# Minibinder mutations against an ArsD family protein

The target was an arsenic metallochaperone of the ArsD family.

Target sequence: MKKMKIFESAECTVEQTPGAKKDLELMRVHIILSTLRSNGIDVERYNIVYDKSPFIENKKVYMILEDDGIESLPIIVIDDEVVMVGRYPSRGEFAKLLGISKNILINKQNNGILRYLDM

Starting binder sequence: SKIPKTLTARILGDDTIILEVTDNPDNSLLNTVFSELYDLGAKIRIVYISNYTVILRVTMSKSAQREFARNIRRKLESDPDVYIPESFYEALN

Folding the sequences together gives this model.
């Protein structure tokens, strides 16, 4: 089973004028990751403000941040390979990157929280 | 995998509070919190998000804060899987 590590910027406090869309995206990802973890997939999330050590210890992530700055976040790493930079995967992309059926993620869509953010 | 579901609150300003929600992957407590905040017209911003914990900055009037606390008590006080300290209710009183 693959291990996913997601390196994320500070919450949406940076230029938060479109904050509702950012919060919706963060919650969408949270729900997908919750579903993945419920299905036994190893997922870790690191916030650059609160979880600094992983950003320093991962040389590939550190170099991307040094070269391209904070706007390179989020950075998605699977089994030590950087697979996506600068955006979160879609549901289908998560499935493809992890080599799992998209149906695992669809069948766990009892996540009513998104209704409250997107109405 | 199974951790206690918890909800705590801290006052940040007159109309602004910090809510910390620790939940299981089913997100049942988080769902209840969002539902109640939405029904009260609160502004919600995500300050921190991890596998188990979501921290929200919430803007709503003091009267809405009190109603939120009353609704939370009514819905969750008898739920054995959820721990909400009295300091939560005292903060939003």
């Amino acid at each position: 089973m693959k291990k996913m590590k997601i390196f994320e910027s500070a919450e949406c406090t940076v230029e938060q004028t479109p904050g509702a869309k950012k919060d919706l995206e963060l919650m969408r990802v949270h729900i997908i990751l919750s579903t993945l973890r419920s299905n036994g997939i190893d997922v870790e999330r690191y916030n650059i403000v609160y979880d600094k050590s992983p950003f320093i210890e991962n040389k590939k992530v550190y170099m991307i941040l040094e070269d391209d700055g904070i706007e390179s976040l989020p950075i998605i790493v699977i089994d030590d390979e950087v697979v996506m930079v600068g955006r979160y995967p879609s549901r289908g992309e998560f499935a493809k990157l992890l080599g799992i059926s998209k149906n695992i993620l669809i069948n766990k869509q009892n996540n009513g929280i998104l209704r409250y953010l997107d109405m | 995998s199974k951790i206690p579901k918890t909800l705590t609150a801290r006052i940040l300003g007159d109309d602004t509070i910090i809510l910390e929600v620790t939940d299981n992957p089913d997100n049942s407590l988080l769902n209840t919190v969002f539902s109640e905040l939405y029904d009260l017209g609160a502004k919600i911003r995500i300050v921190y998000i991890s596998n188990y914990t979501v921290i929200l900055r919430v803007t709503m009037s003091k009267s809405a804060q009190r109603e939120f606390a009353r609704n939370i008590r009514r819905k969750l006080e008898s739920d054995p899987d959820v721990y909400i300290p009295e300091s939560f209710y005292e903060a939003l009183n």

All structures and changes in binding described here were computed, not measured.

## 1. Isoleucine 44 to valine and isoleucine 49 to valine

Mutating binder isoleucines 44 and 49 to valine was predicted to diminish binding, so the starting design remained the current lead. Both positions lay in the binder's third strand. Ile49 had rested against target His30 and Arg45, whereas the shorter valine reached only His30. Position 44 traded a marginal contact with target Asp23 for packing and a backbone hydrogen bond with target Tyr116. Elsewhere, a salt bridge formed, but some packing on target Met27, Ser34 and Leu117 disappeared. The losses may have outweighed the gains, though neither mutation was tested alone.

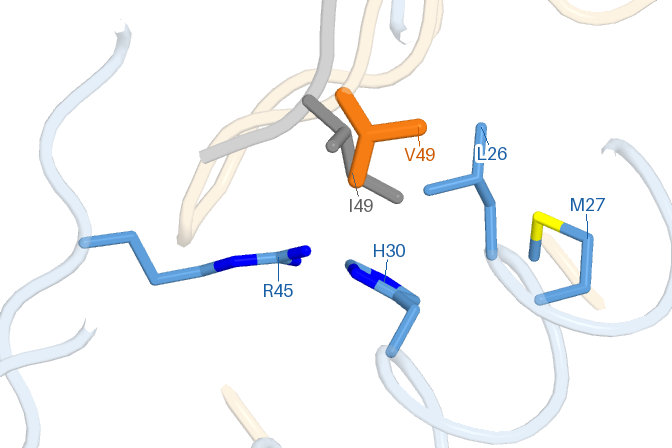
Isoleucine 49 to valine, with the old side chain in gray, the new one in orange, and target Leu26, Met27, His30 and Arg45 in blue. Throughout, dashed lines are the polar contacts of just the one model drawn; the description keeps to bonds found in a majority of the models.

## 2. Leucine 30 to phenylalanine

The leucine 30 to phenylalanine variant greatly underperformed the current lead in silico and was dropped. Leu30, in the binder's first helix, had nestled against target Met27 and Ile113. With phenylalanine, the binder could not be placed reliably. Both side chains are hydrophobic, so the difficulty probably lay in the ring's size or shape.

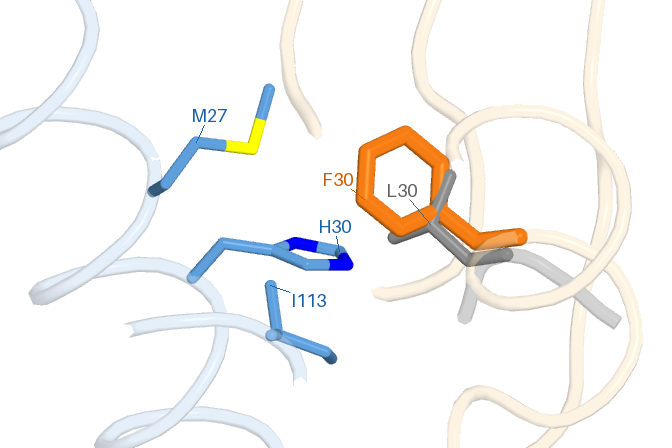
Leucine 30 to phenylalanine, beside target Met27, His30 and Ile113.

## 3. Asparagine 51 to aspartate

Changing asparagine 51 to aspartate was predicted to diminish binding sharply, and asparagine stayed. This binder loop residue had leaned on target Arg37 and hydrogen-bonded to the backbone of target Val43. The variant gave no dependable complex. Aspartate might seem a good partner for arginine, but its side chain cannot donate a hydrogen bond to a backbone carbonyl, which may have mattered more.

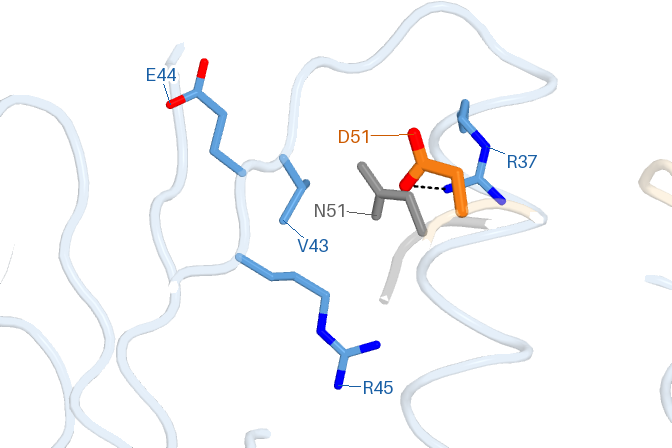
Asparagine 51 to aspartate, with target Arg37, Val43, Glu44 and Arg45.

## 4. Proline 25 to glutamine

With proline 25 mutated to glutamine, the binder underperformed in silico, leaving the current lead in place. The proline, in a binder loop, had touched Ser34 on a target helix, while glutamine found no consistent partner. Binder Ser35 also left target Tyr116, although binder Ile49 gained target Leu26. A flexible, neutral side chain apparently offered little to replace proline's compact packing.

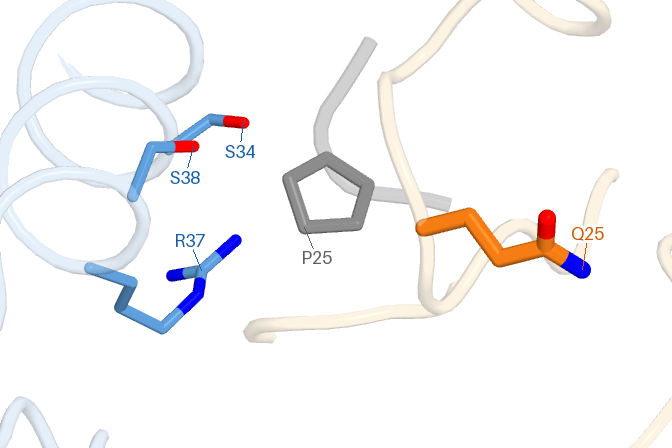
Proline 25 to glutamine, near target Ser34, Arg37 and Ser38.

## 5. Asparagine 27 to glutamine

Asparagine 27 to glutamine underperformed by a wide margin in silico and was discarded. From its binder loop, Asn27 had made hydrogen bonds to target His30 and Ser34. Glutamine carries the same amide one carbon farther out, yet the binding mode became uncertain. The site may have had no suitable place for a polar group at that reach.

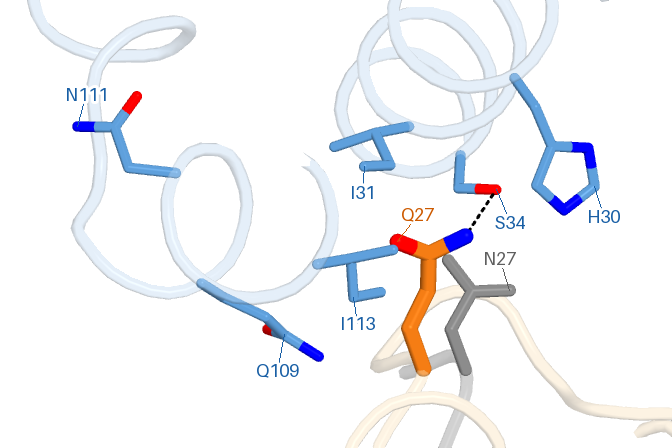
Asparagine 27 to glutamine, among target His30, Ile31, Ser34 and Ile113.

## 6. Asparagine 27 to glutamine and serine 35 to leucine

Combining asparagine 27 to glutamine with serine 35 to leucine was predicted to diminish binding greatly, and neither was kept. In the current lead, Asn27 bonded to target His30 and Ser34, while Ser35, in the first helix, lay against target Tyr116. No trustworthy arrangement emerged for the variant. Glutamine alone had done the same, so little could be learned about the leucine.

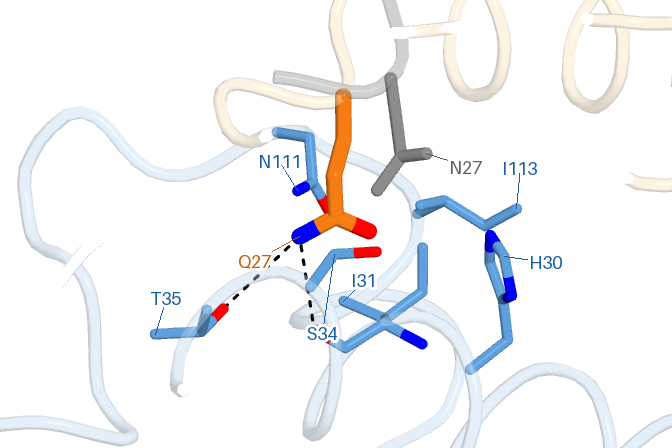
Asparagine 27 to glutamine in the double variant, with target His30, Ile31, Ser34 and Ile113.

## 7. Proline 25 to aspartate and asparagine 27 to leucine

The variant pairing proline 25 to aspartate with asparagine 27 to leucine outperformed the starting design in silico and became the current lead. Binder Asp25 kept the contact with target Ser34 and added a salt bridge to target Arg37. Binder Leu27 gave up asparagine's hydrogen bonds and settled against target Ile31, Ser34, Asn110 and Ile113. Farther away, binder Val54 met target His30, and binder Asn51 shifted from target Arg37 and Val43 to target Glu44 and Arg45.

An acid beside an arginine and a hydrophobic side chain beside two isoleucines were both plausible gains. Because the mutations arrived together, neither could take the credit alone.

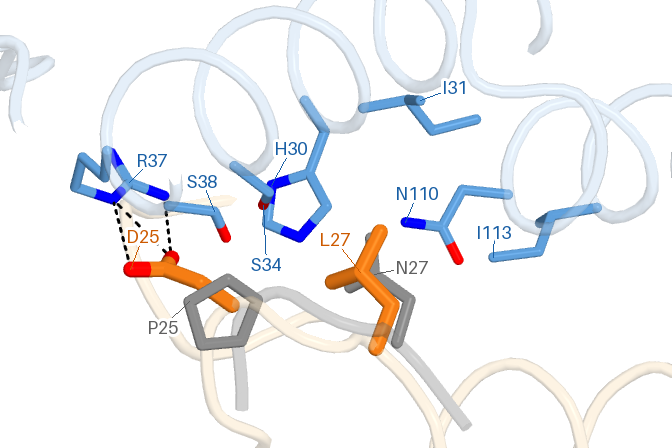
Proline 25 to aspartate and asparagine 27 to leucine, with target Ile31, Ser34, Arg37, Asn110 and Ile113.

## 8. Isoleucine 46 to alanine

Trimming isoleucine 46 to alanine was predicted to diminish binding severely, so isoleucine was retained. In the binder's third strand, it had packed against target Asp23 and Met27 and made a backbone hydrogen bond to Asp23. The variant had no well-defined position on the target. Since alanine offers the same backbone, the missing side-chain bulk was the likely cause.

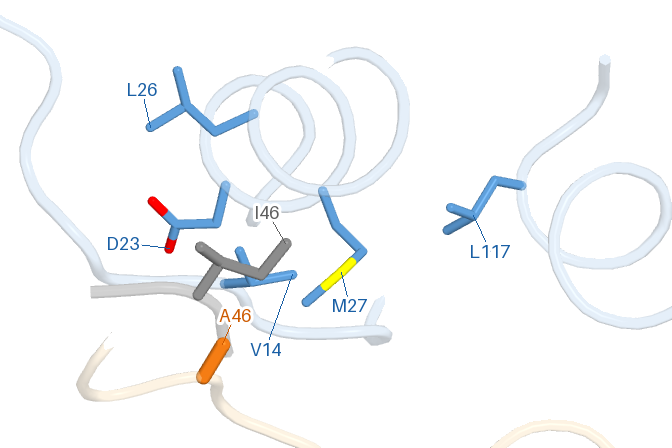
Isoleucine 46 to alanine, beside target Asp23, Leu26, Met27 and Leu117.

## 9. Phenylalanine 34 to methionine

Phenylalanine 34 to methionine was predicted to boost binding, and it joined Asp25 and Leu27 in the current lead. From the binder's first helix, methionine touched the same target residues as the ring had: Met27, Ile113, Tyr116 and Leu117. Binder Leu27 picked up target His30, while binder Asn51 lost target Glu44. These contacts did not clearly explain the gain, but a flexible side chain may have fitted the hydrophobic patch more comfortably.

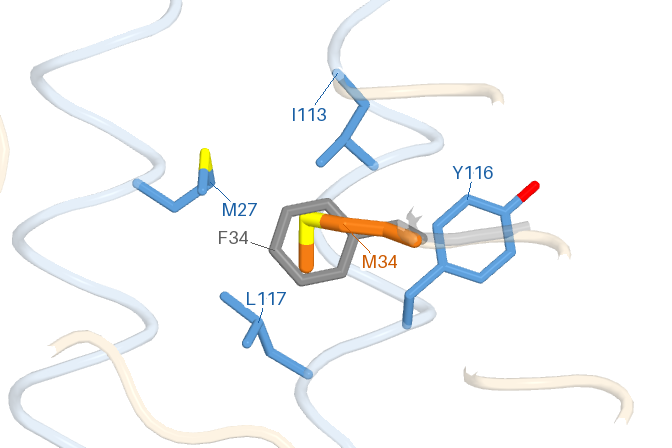
Phenylalanine 34 to methionine, among target Met27, Ile113, Tyr116 and Leu117.

## 10. Isoleucine 18 to leucine and asparagine 51 to arginine

Together, isoleucine 18 to leucine and asparagine 51 to arginine underperformed in silico and were set aside. Position 18, in the binder's second strand, touched target Val14 either way. In the current lead, Asn51 was back beside target Arg37, hydrogen-bonding to it and to the backbone of target Val43. Arginine lost those bonds and brought a positive charge close to Arg37. Repulsion and lost bonding seemed likely causes, although a contribution from binder Leu18 could not be excluded.

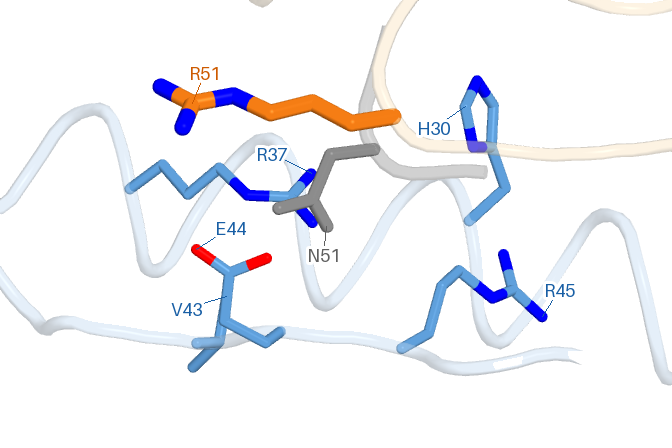
Asparagine 51 to arginine, near target Arg37, Val43, Glu44 and Arg45.

## 11. Isoleucine 49 to arginine and arginine 57 to glutamine

Predicted binding was greatly diminished by isoleucine 49 to arginine with arginine 57 to glutamine, and the current lead stood. Binder Ile49 had lain against target His30, and binder Arg57, in the fourth strand, had hydrogen-bonded to the backbone of target Val14. The variant's placement was too uncertain to assign contacts. A new positive charge near target Arg45, loss of the backbone bond, or both could have been responsible.

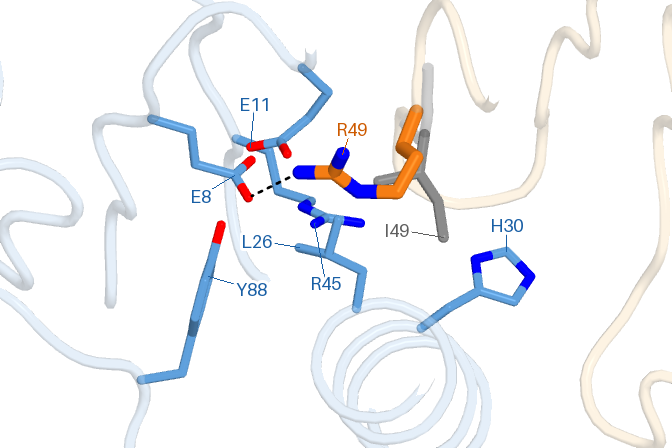
Isoleucine 49 to arginine, with target Glu8, Leu26, His30 and Arg45.

## 12. Leucine 30 to lysine and asparagine 31 to methionine

The variant carrying leucine 30 to lysine and asparagine 31 to methionine underperformed in silico and was not adopted. In the binder's first helix, Lys30 touched target His30 instead of Met27. Binder Met31 kept target Ile113 and added target Asn110, Gly112 and Tyr116, while binder Asp26 lost a backbone hydrogen bond to Asn110. Methionine's broader packing may have been unable to offset a charge introduced at a hydrophobic position.

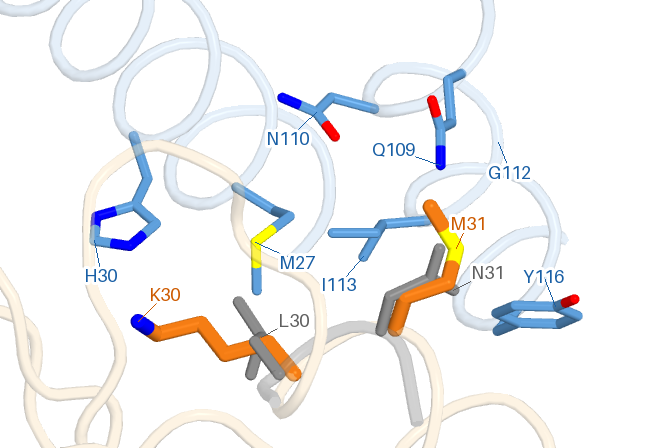
Leucine 30 to lysine and asparagine 31 to methionine, with target Met27, His30, Asn110, Ile113 and Tyr116.

## 13. Arginine 10 to leucine

Arginine 10 to leucine was predicted to diminish binding, so arginine remained. In the binder's first strand, Arg10 had only grazed target Val14, and leucine made no lasting contact. The backbone hydrogen bond between binder Asp26 and target Asn110 also vanished. The local contacts explained little, and the effect may have been indirect.

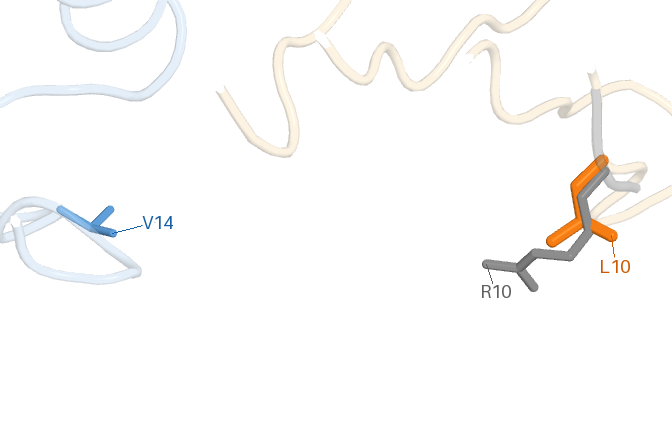
Arginine 10 to leucine, shown with target Val14.

## 14. Alanine 42 to tryptophan

Enlarging alanine 42 to tryptophan gave a variant that underperformed heavily in silico and went no further. Ala42, in a binder loop, had just brushed target Met119, and the large ring found no steady partner. Binder Leu30 gained target Ile113, while binder Asp25 slipped off target Ser34. Such modest changes did not account for so large a drop, though the bulk may have strained the loop.

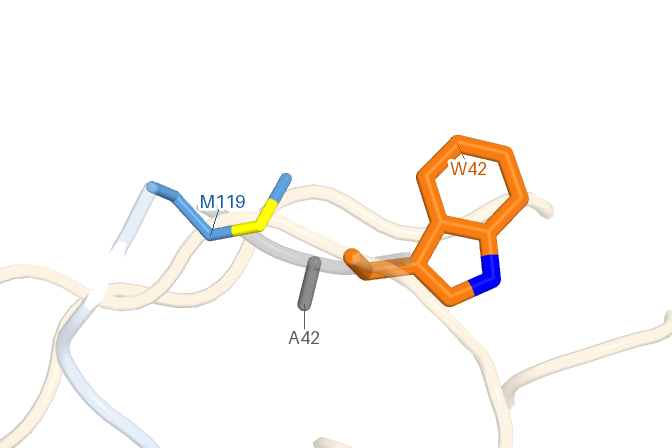
Alanine 42 to tryptophan, shown with target Met119.

## 15. Alanine 42 to phenylalanine and arginine 45 to histidine

Alanine 42 to phenylalanine plus arginine 45 to histidine was predicted to diminish binding steeply, and both were rejected. Like tryptophan, binder Phe42 failed to engage the target. In the binder's third strand, Arg45 had lain along target loop residues Thr17 and Gly19, whereas histidine touched target Glu15. Binder Asn31 gained hydrogen bonds to the target backbone, but binder residues 25 to 27 each lost a contact. An aromatic ring at position 42 was again suspect, although histidine's share was unknown.

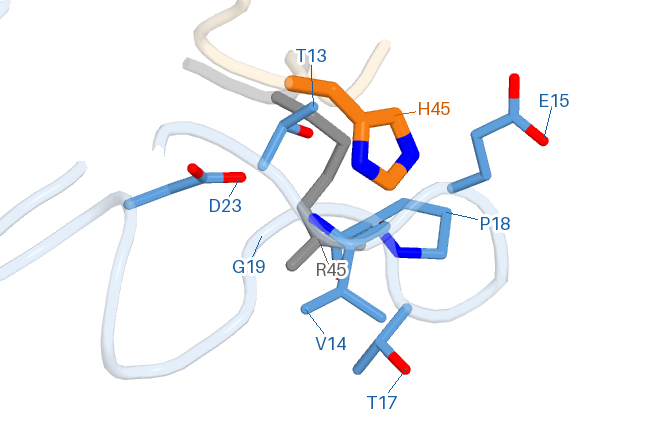
Binder arginine 45 to histidine, beside target Glu15, Thr17, Gly19 and Asp23.

## 16. Tyrosine 38 to lysine and isoleucine 49 to serine

In silico, tyrosine 38 to lysine with isoleucine 49 to serine greatly underperformed the current lead, which was kept. Lys38, in the binder's first helix, still touched target Tyr116 and Met119. Binder Ser49 exchanged packing on target His30 for contact with target Leu26 and hydrogen bonds to target His30 and Arg45. Polar groups must shed water to form such bonds, so these may not have repaid the loss of aromatic and aliphatic surface.

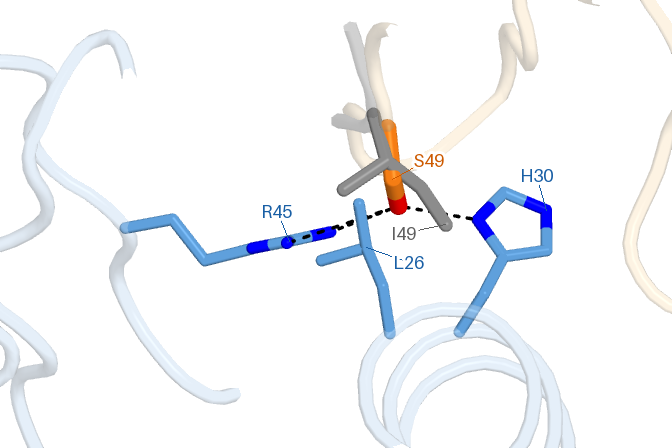
Isoleucine 49 to serine, with target Leu26, His30 and Arg45.

## 17. Serine 35 to tyrosine and isoleucine 49 to tryptophan

Mutating serine 35 to tyrosine and isoleucine 49 to tryptophan was predicted to diminish binding drastically, and neither was carried forward. Binder Ser35 had sat against target Tyr116, and binder Ile49 against target His30. With both rings present, no convincing complex was found. Crowding at either site was a reasonable explanation.

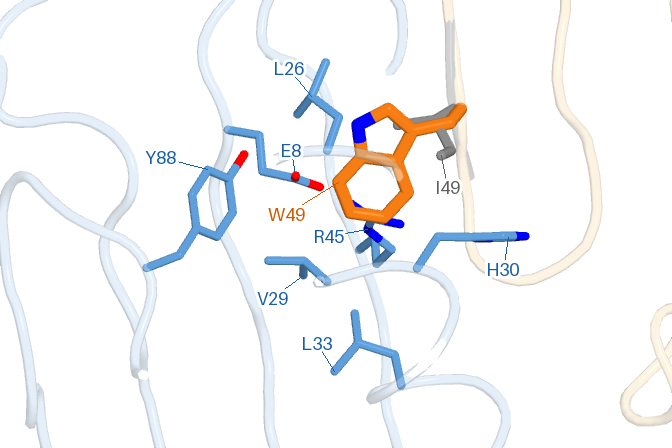
Isoleucine 49 to tryptophan, with the variant overlaid on the current lead's pose, near target Leu26, His30, Leu33 and Arg45.

## The final design

The best design overall was variant 9, carrying proline 25 to aspartate, asparagine 27 to leucine and phenylalanine 34 to methionine. It far outperformed the starting design in silico, and its interface was predicted with confidence.

Final binder sequence: SKIPKTLTARILGDDTIILEVTDNDDLSLLNTVMSELYDLGAKIRIVYISNYTVILRVTMSKSAQREFARNIRRKLESDPDVYIPESFYEALN

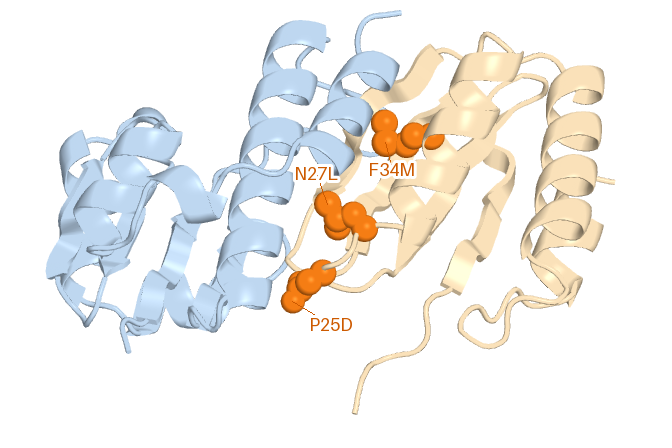
The whole final complex, with the target in pale blue, the binder in pale orange and the side chains that differ from the start as orange spheres.

## What the target wanted from a binder

The predictions favored nonpolar side chains of moderate size over target Met27, Ile31, Ile113, Tyr116 and Leu117. The binder supplied Leu27, Leu30, Met34 and Ile46, with methionine preferred to phenylalanine at position 34. Binder Tyr38 lay on target Tyr116 and Met119, and binder Ile49 on target His30. Every variant replacing either fared worse in silico, though always with a second mutation present.

Around target Arg37, the predictions favored specific polar partners: an acid at binder position 25, tested only alongside Leu27, and a neutral, hydrogen-bonding asparagine at 51.

On the binder, they argued against either charge at position 51, glutamine at 25 or 27, alanine at 46, leucine at 10, and aromatic rings at 30 or 42. They also cautioned against giving up hydrophobic packing merely to add hydrogen bonds.